The target is the anti-sigma factor antagonist from an Armatimonadota bacterium.

Target sequence: MNLKPQTGGEKRLEWSFGNARVRAEDGVLHFEGSFAGVELIPLRAKLVEYAEQLQCDTLTVDLSKVERLEHTGLSILEALRDTMGMKGAKVVLVSPSKPARQMLEITRLALRFEIQG

Starting binder: MSEEERERSRLISEIYSKHRRFLDAVKGDPEYVHIVKFFKRMQREPIPKLSVEQLRELAKSLQ

The two are predicted to dock like this:
């Protein structure tokens, strides 16, 4: 499967892998859909690369339209936190959907993030 | 061993089997080592202490 991010050559970036979509906008990542399966591995790499280029103090991750969040999707969030943390910056999760909140709490990953909404 | 303990053990075994199948599917990927570390941490920290209901939700969420 050839995974292709959709970019407009602008500061806005989009990635679509399987049923997962992520749109990037100046330090805000909008997660939408189902974050499950092996197709998330390339997404993880792309989002880490994006975070490495950011020059903001806070990366905001909007989880309001997440329909499913499995362990590999949680690994992406952890990778973002680690990447931003190396720069002295933080990751904030905003408005987690019910499925996303449930998974964050079950895995205790909610204790490792600032969550708003 | 109670029925609850048997179900708990079965669910944990199911979750770990799904982890192994996922890792086998991505073994050649450069990100493999990061996924291994994440799964091992989950197996050490939260999973052994989850309730049966939490384990059911976790197992259901995995593919």

All structures and outcomes here are computed predictions, untested by experiment.

## Mutant 1

If the binder takes on V26->I, L58->F and K60->Y, it will likely engage the target less well than the reference (the best design so far, here the starting binder). In the reference, V26 lies against target V38, L58 against target H71 and M103, and K60 grazes target R68. The mutant cannot be placed reliably, so the cause is unclear.

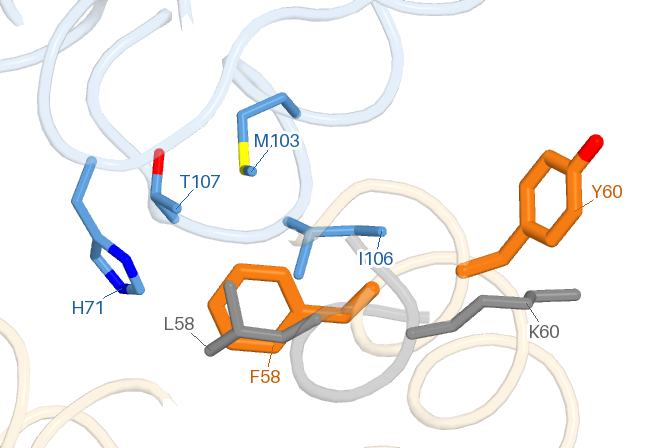
L58->F and K60->Y with target H71, M103, I106 and T107, showing old side chains in gray, new ones in orange and target residues in blue. Each close-up shows one of several predicted models, with close polar atoms joined by dashes; some don't hold up in repeat predictions, and the text doesn't count them.

## Mutant 2

When H19->Q and M42->I are introduced, the predicted complex is weaker. Binder H19, on helix 1, hydrogen-bonds to target H71, while M42, on helix 2, rests on target T107. The new contacts are too uncertain to explain the loss.

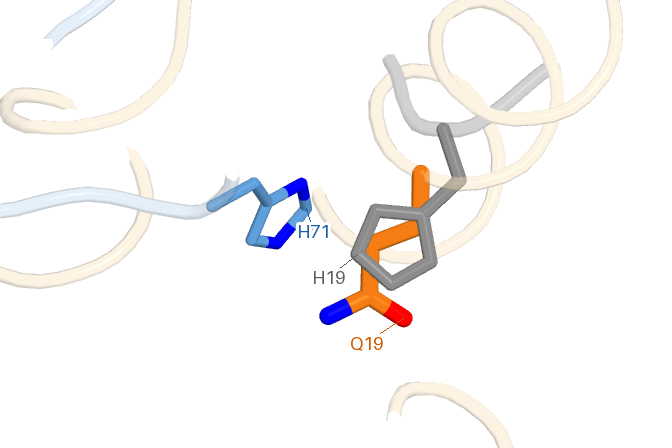
H19->Q with target H71.

## Mutant 3

Benchmarked against the reference, the H19->Y, F22->S, P46->H mutant ranks lower for predicted binding and has no clear docking position. Binder H19 normally meets target H71, P46 meets target T107 and R108, and F22 covers target G37, V38 and I41. A small polar serine probably covers that hydrophobic patch poorly, though its effect is not isolated.

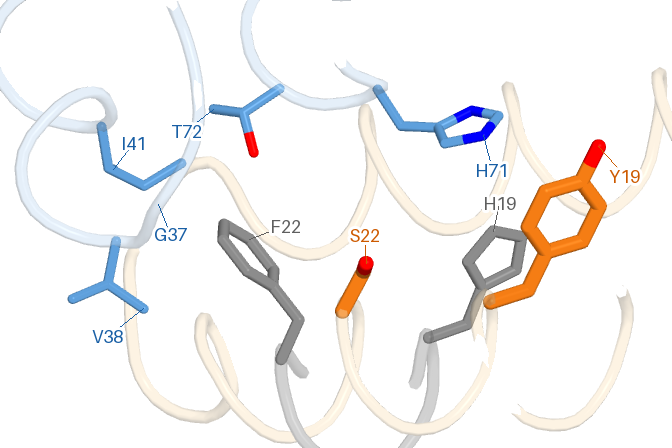
F22->S and H19->Y with target G37, V38, I41, H71 and T72.

## Mutant 4

If the binder takes on L62->V and Q63->N, engagement will likely be impaired. In the reference's tail, L62 lies on target E70 and H71, while Q63 touches target R68 and makes a backbone hydrogen bond to E70. Both side chains shorten, but no dependable model shows the consequences. The starting binder remains the reference.

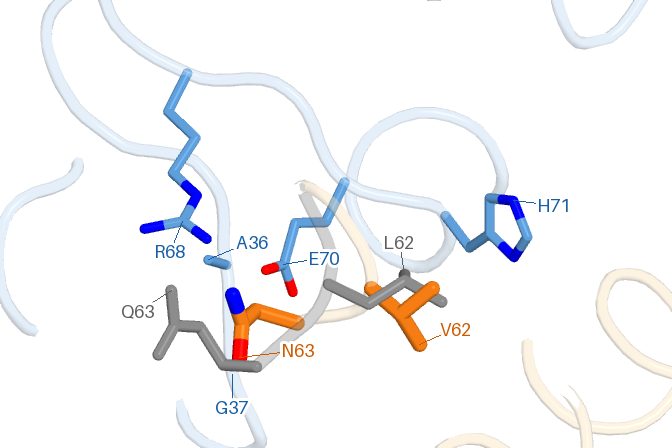
Q63->N and L62->V laid onto the reference pose, with target R68, E70 and H71.

## Mutant 5

When H19->Q, H34->K and Q63->N are introduced, the predicted complex is much tighter. Binder Q19 stays against target H71 without the hydrogen bond. K34 only brushes target R44 and D82, whereas histidine packed against R44, and N63 loosens the hold on target R68 and E70.

Elsewhere, binder F22 trades target G37 for H71, binder A25 reaches target V38, and binder E31 shifts its packing from target I41 and A45 to R44. The binder may be settling differently, since the mutated residues' own contacts do not explain the gain. All three mutations enter the reference, although two appeared in losing combinations.

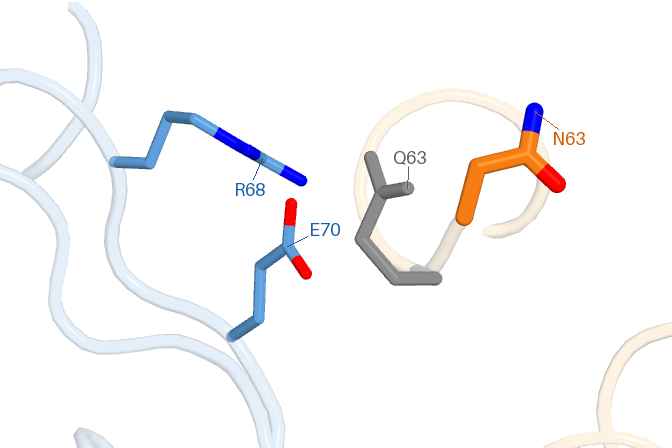
Q63->N with target R68 and E70.

## Mutant 6

Against the new reference, the L58->I, N63->Q mutant ranks far lower for predicted binding. Binder L58 touches target M103 and I106, while isoleucine, which branches nearer the backbone, keeps only I106. Residue 63 skims target R68 and E70 either way. New contacts from binder Q54 to target I106 and binder S61 to target R68 apparently do not compensate, and either mutation could be responsible.

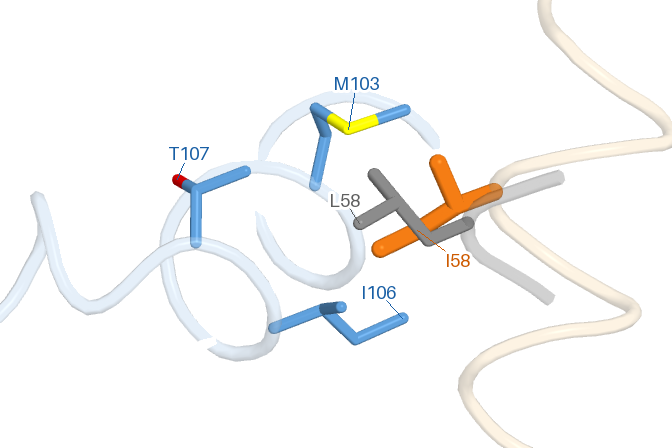
L58->I with target M103, I106 and T107.

## Mutant 7

If the binder takes on A25->V, K34->R, R41->Y and L58->Q, engagement will likely be greatly impaired. In the reference, A25 touches target V38, K34 is peripheral, and R41 sits near the like charge of target R112. No reliable complex emerges, but polar glutamine may be a poor substitute for L58 against hydrophobic target M103 and I106.

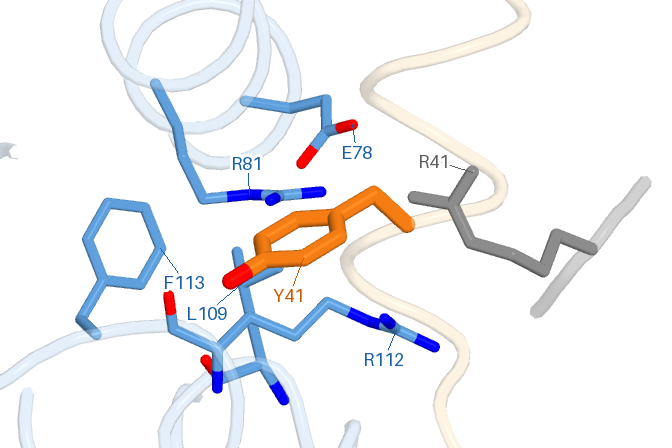
R41->Y laid onto the reference pose, with target E78, R81, L109 and R112.

## Mutant 8

When E31->A and F39->Y are introduced, the modelled complex is much weaker and its geometry uncertain. Alanine cannot keep binder E31's salt bridge to target R44, and tyrosine adds a hydroxyl to a ring lying against target H71. Either could account for the loss.

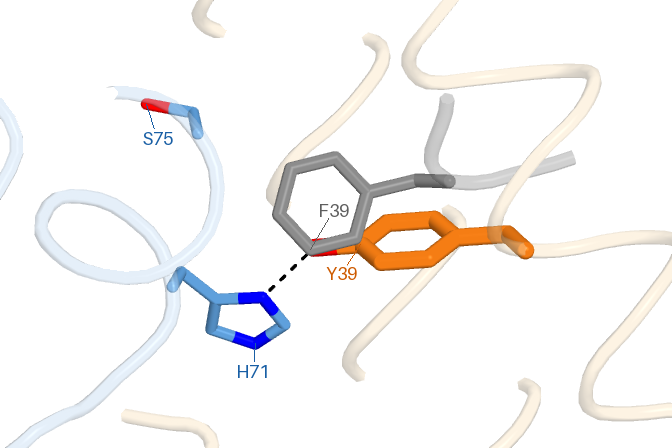
F39->Y with target H71 and S75.

## Mutant 9

Compared with the reference, the F38->S, M42->D, P46->I, L62->F mutant ranks far lower for predicted binding, with no trustworthy placement. Binder F38 spans target L74, S75, E78 and L109; binder M42 and P46 meet target T107, and binder L62 meets target E70 and H71. Losing the ring and putting a charge into a packed site are both plausible costs.

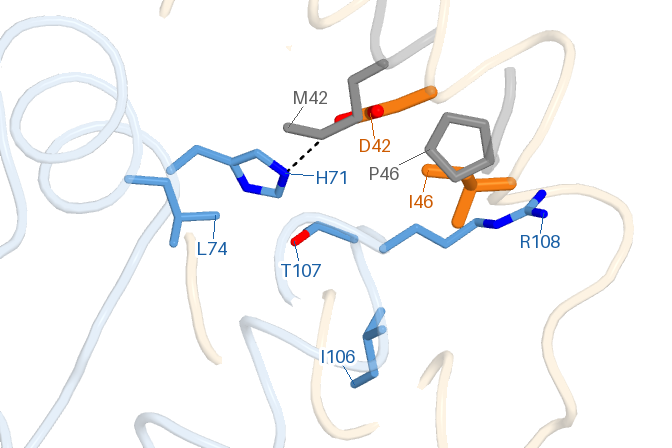
P46->I and M42->D with target H71, L74, I106, T107 and R108.

## Mutant 10

With K18->L, F38->H and S61->H, the binder will likely engage far less well. Binder K18 only grazes target H71, as binder S61 does target E70 and M103. The new contacts are unresolved, but a smaller, more polar ring at 38 may suit target L74 and L109 poorly.

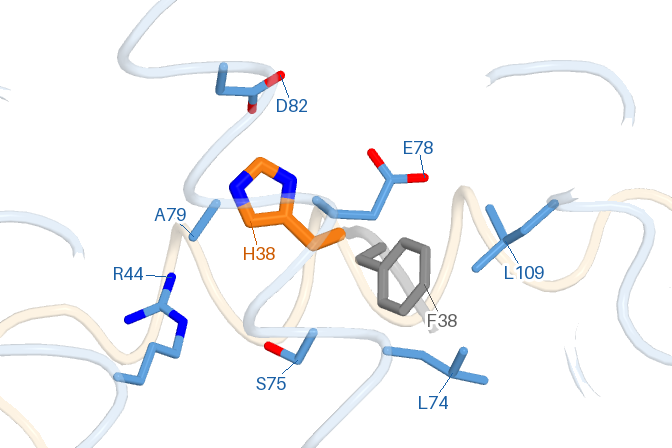
F38->H with target L74, S75, E78 and L109.

## Mutant 11

When Q19->I, K34->G, F39->E and S61->V are introduced, the predicted complex is much weaker and poorly defined. Binder Q19 and F39 both press on target H71 in the reference, while K34 and S61 make little contact. Glutamate removes an aromatic face and glycine may destabilize helix 2, but neither is tested alone.

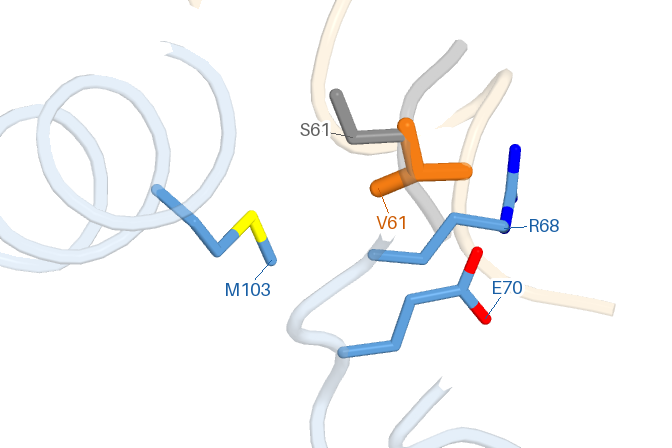
S61->V with target R68, E70 and M103.

## Mutant 12

Set against the reference, the F38->Y, E45->D, L50->F, L58->K mutant ranks far lower for predicted binding and finds no convincing fit. Binder E45 hardly reaches target R108, but binder L50 and L58 both lie on target I106. A charge beside that hydrophobic side chain could be costly, as could a hydroxyl near target L74 and L109.

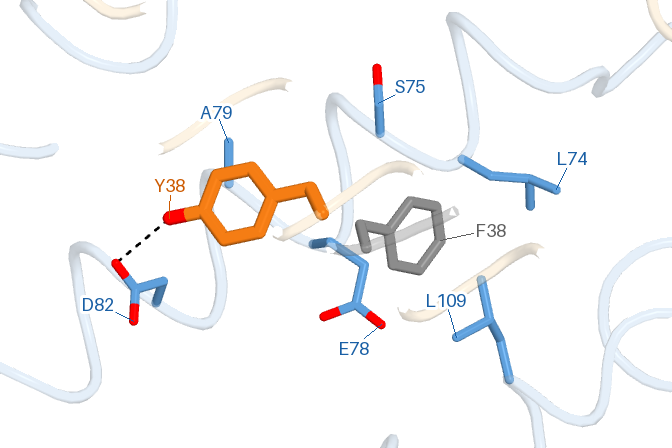
F38->Y with target L74, S75, E78 and L109.

## Mutant 13

If the binder takes on F22->Y, I35->A and F38->R, engagement will likely fall sharply. Binder F22 contacts target V38, H71 and T72, and binder I35 contacts target R44. With the new arrangement uncertain, possible causes include lost bulk at 35 and a charge at 38 facing the target's leucines, despite target E78 nearby.

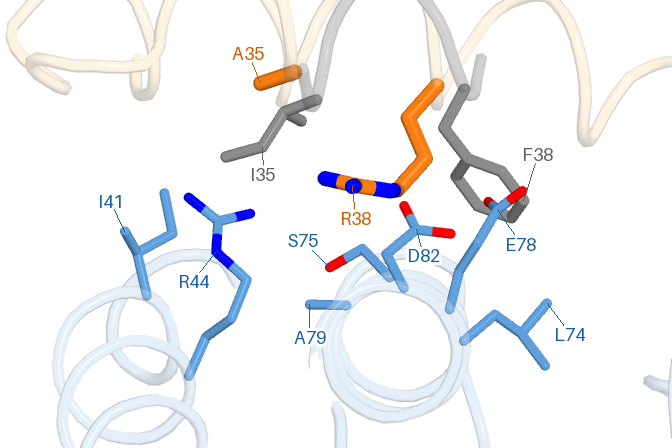
F38->R and I35->A with target I41, R44, L74, S75 and E78.

## Mutant 14

When A25->D and R41->F are introduced, the computed complex is much weaker, with no settled orientation. Aspartate puts a charge where binder A25 meets hydrophobic target V38. Phenylalanine removes a like charge near target R112, but cannot pair with target E78 as R41 does in the starting binder. Either change may contribute.

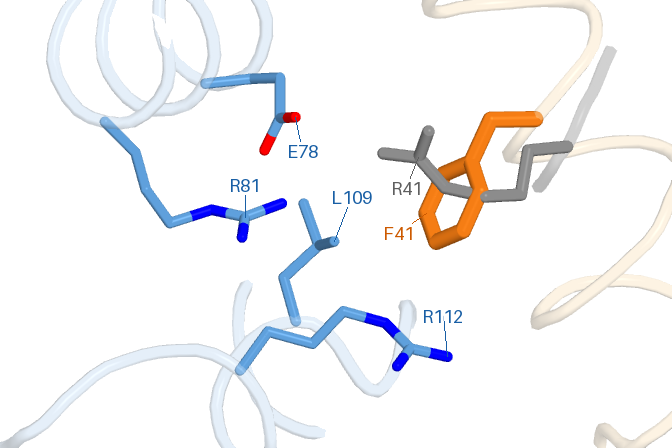
R41->F with target E78, R81, L109 and R112.

## Mutant 15

Benchmarked against the reference, the F38->I, E57->K, S61->Q mutant ranks far lower for predicted binding. Isoleucine may not match the ring's reach from target L74 to L109. Lysine also reverses the charge beside target I106, and glutamine enlarges a residue skirting target E70 and M103. The model is too uncertain to separate these effects.

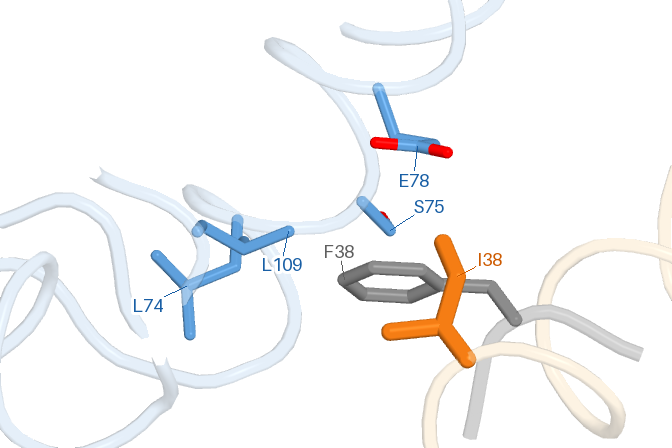
F38->I with target L74, S75, E78 and L109.

## Mutant 16

If the binder takes on V26->I and P46->Y, engagement will likely be severely impaired. Binder V26 sits on target V38 and I41, and binder P46 on target T107 and R108. Tyrosine may be too bulky there, though there is no reliable structure to confirm it. Mutant 5 remains the reference.

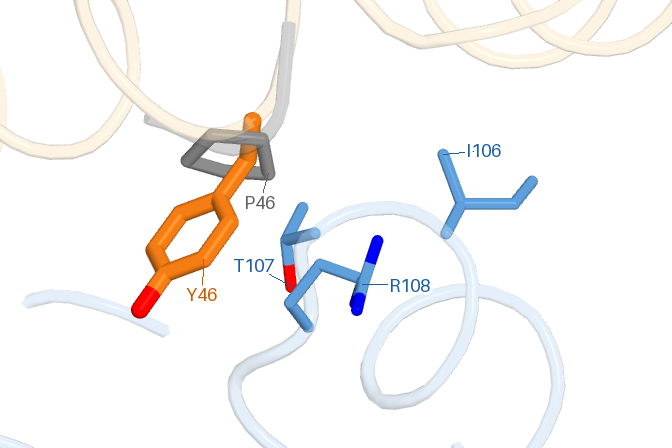
P46->Y with target I106, T107 and R108.

## Mutant 17

When P46->A, I47->V, E57->I and L62->V are introduced, the predicted complex is much tighter. Binder A46 keeps proline's contacts with target T107 and R108 and may suit helix 2 better. I57 offers target I106 a hydrophobic partner in place of a charged one and also reaches target Q102. V62 keeps target H71 but leaves E70, and residue 47 makes no lasting contact in either form.

Binder Q19 now hydrogen-bonds to target H71, binder M42 and K49 reach target H71 and R108 respectively, and binder L58 eases off target M103 and I106. The four mutations share the credit and pass into the reference.

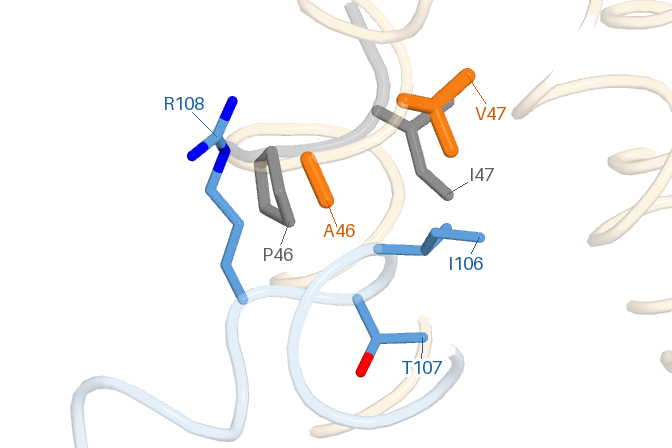
P46->A and I47->V with target I106, T107 and R108.

## Mutant 18

Against this reference, the Q19->L, F22->Y, E45->P, L58->F mutant ranks far lower for predicted binding. Binder L19 touches target H71 but cannot hydrogen-bond to it. Y22 leaves target V38 and bonds to target S75, while P45 loses a faint contact with target R108 and may strain helix 2. The salt bridge from binder R41 to target E78 also disappears.

F58 packs against target H71, M103, I106 and T107, which leucine only grazed, and binder K34 pairs with target D82. These added contacts seem not to offset the losses.

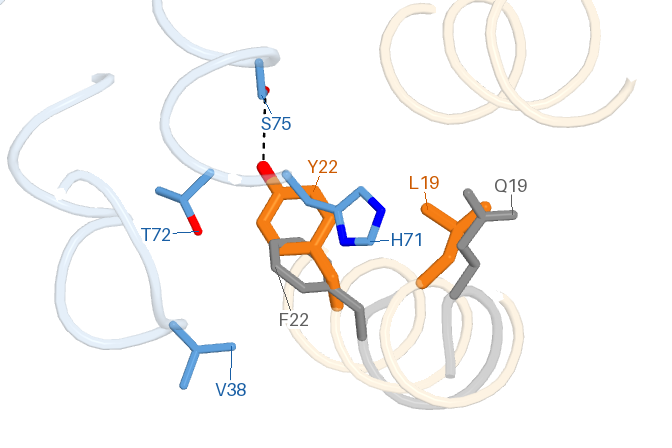
F22->Y and Q19->L with target V38, H71, T72 and S75.

## Mutant 19

If the binder takes on V26->I and M42->I, engagement will likely be enhanced. Binder I26 keeps target V38 but gives up target I41, which binder F22 now covers. I42 retains methionine's contacts with target H71 and T107, and binder L58 returns to target I106. A less flexible side chain at 42 and subtle repacking may explain the gain. Both mutations are kept, although each lost earlier in other company.

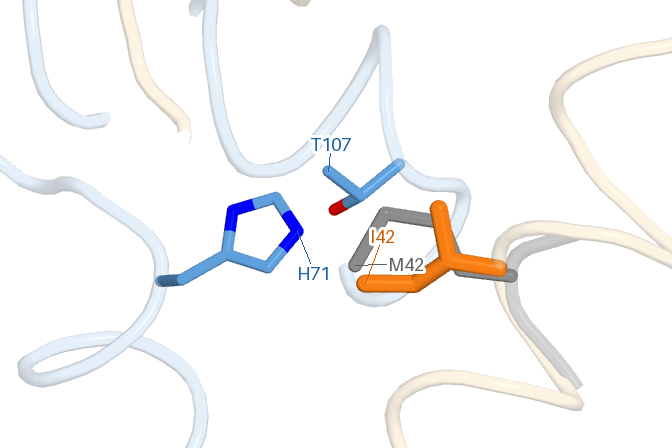
M42->I with target H71 and T107.

## What the target wants

The best design is mutant 19, predicted to bind far better than the start. It carries H19->Q, V26->I, H34->K, M42->I, P46->A, I47->V, E57->I, L62->V and Q63->N.

Final binder: MSEEERERSRLISEIYSKQRRFLDAIKGDPEYVKIVKFFKRIQREAVPKLSVEQLRILAKSVN

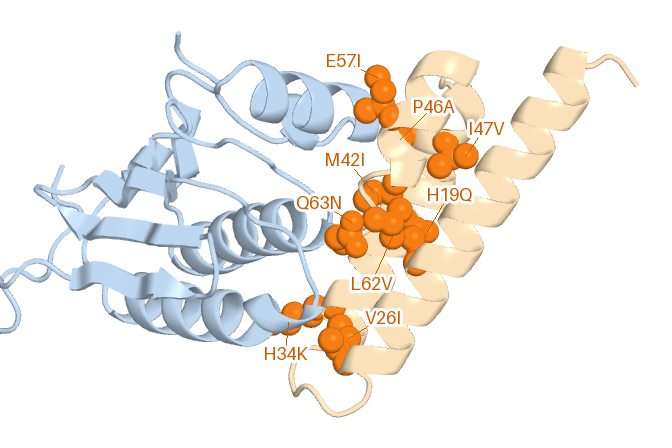
The final complex, with the target pale blue, the binder pale orange and side chains that differ from the start as orange spheres.

The predictions favor enclosing target H71 with a hydrogen-bonding binder Q19 and hydrophobic F39, I42 and V62. In the binder's tail, S61 and N63 add backbone hydrogen bonds to target H71, and N63 also bonds to target E70 and T72.

They also favor nonpolar cover on either side: binder F22, A25 and I26 over the target's V38 and I41 patch, binder F38 over target L74 and L109, and binder L50, I57 and L58 around target I106. A small binder A46 suits target T107 and R108, while binder E31 and R41 supply salt bridges to target R44 and E78.

The predictions disfavor replacing the binder's phenylalanines at 22, 38 and 39, removing those salt bridges, adding bulk at 46, or placing charges at 25, 42 or 58. These are inferences from combined mutations, and the same mutation can appear in both a winning and a losing design.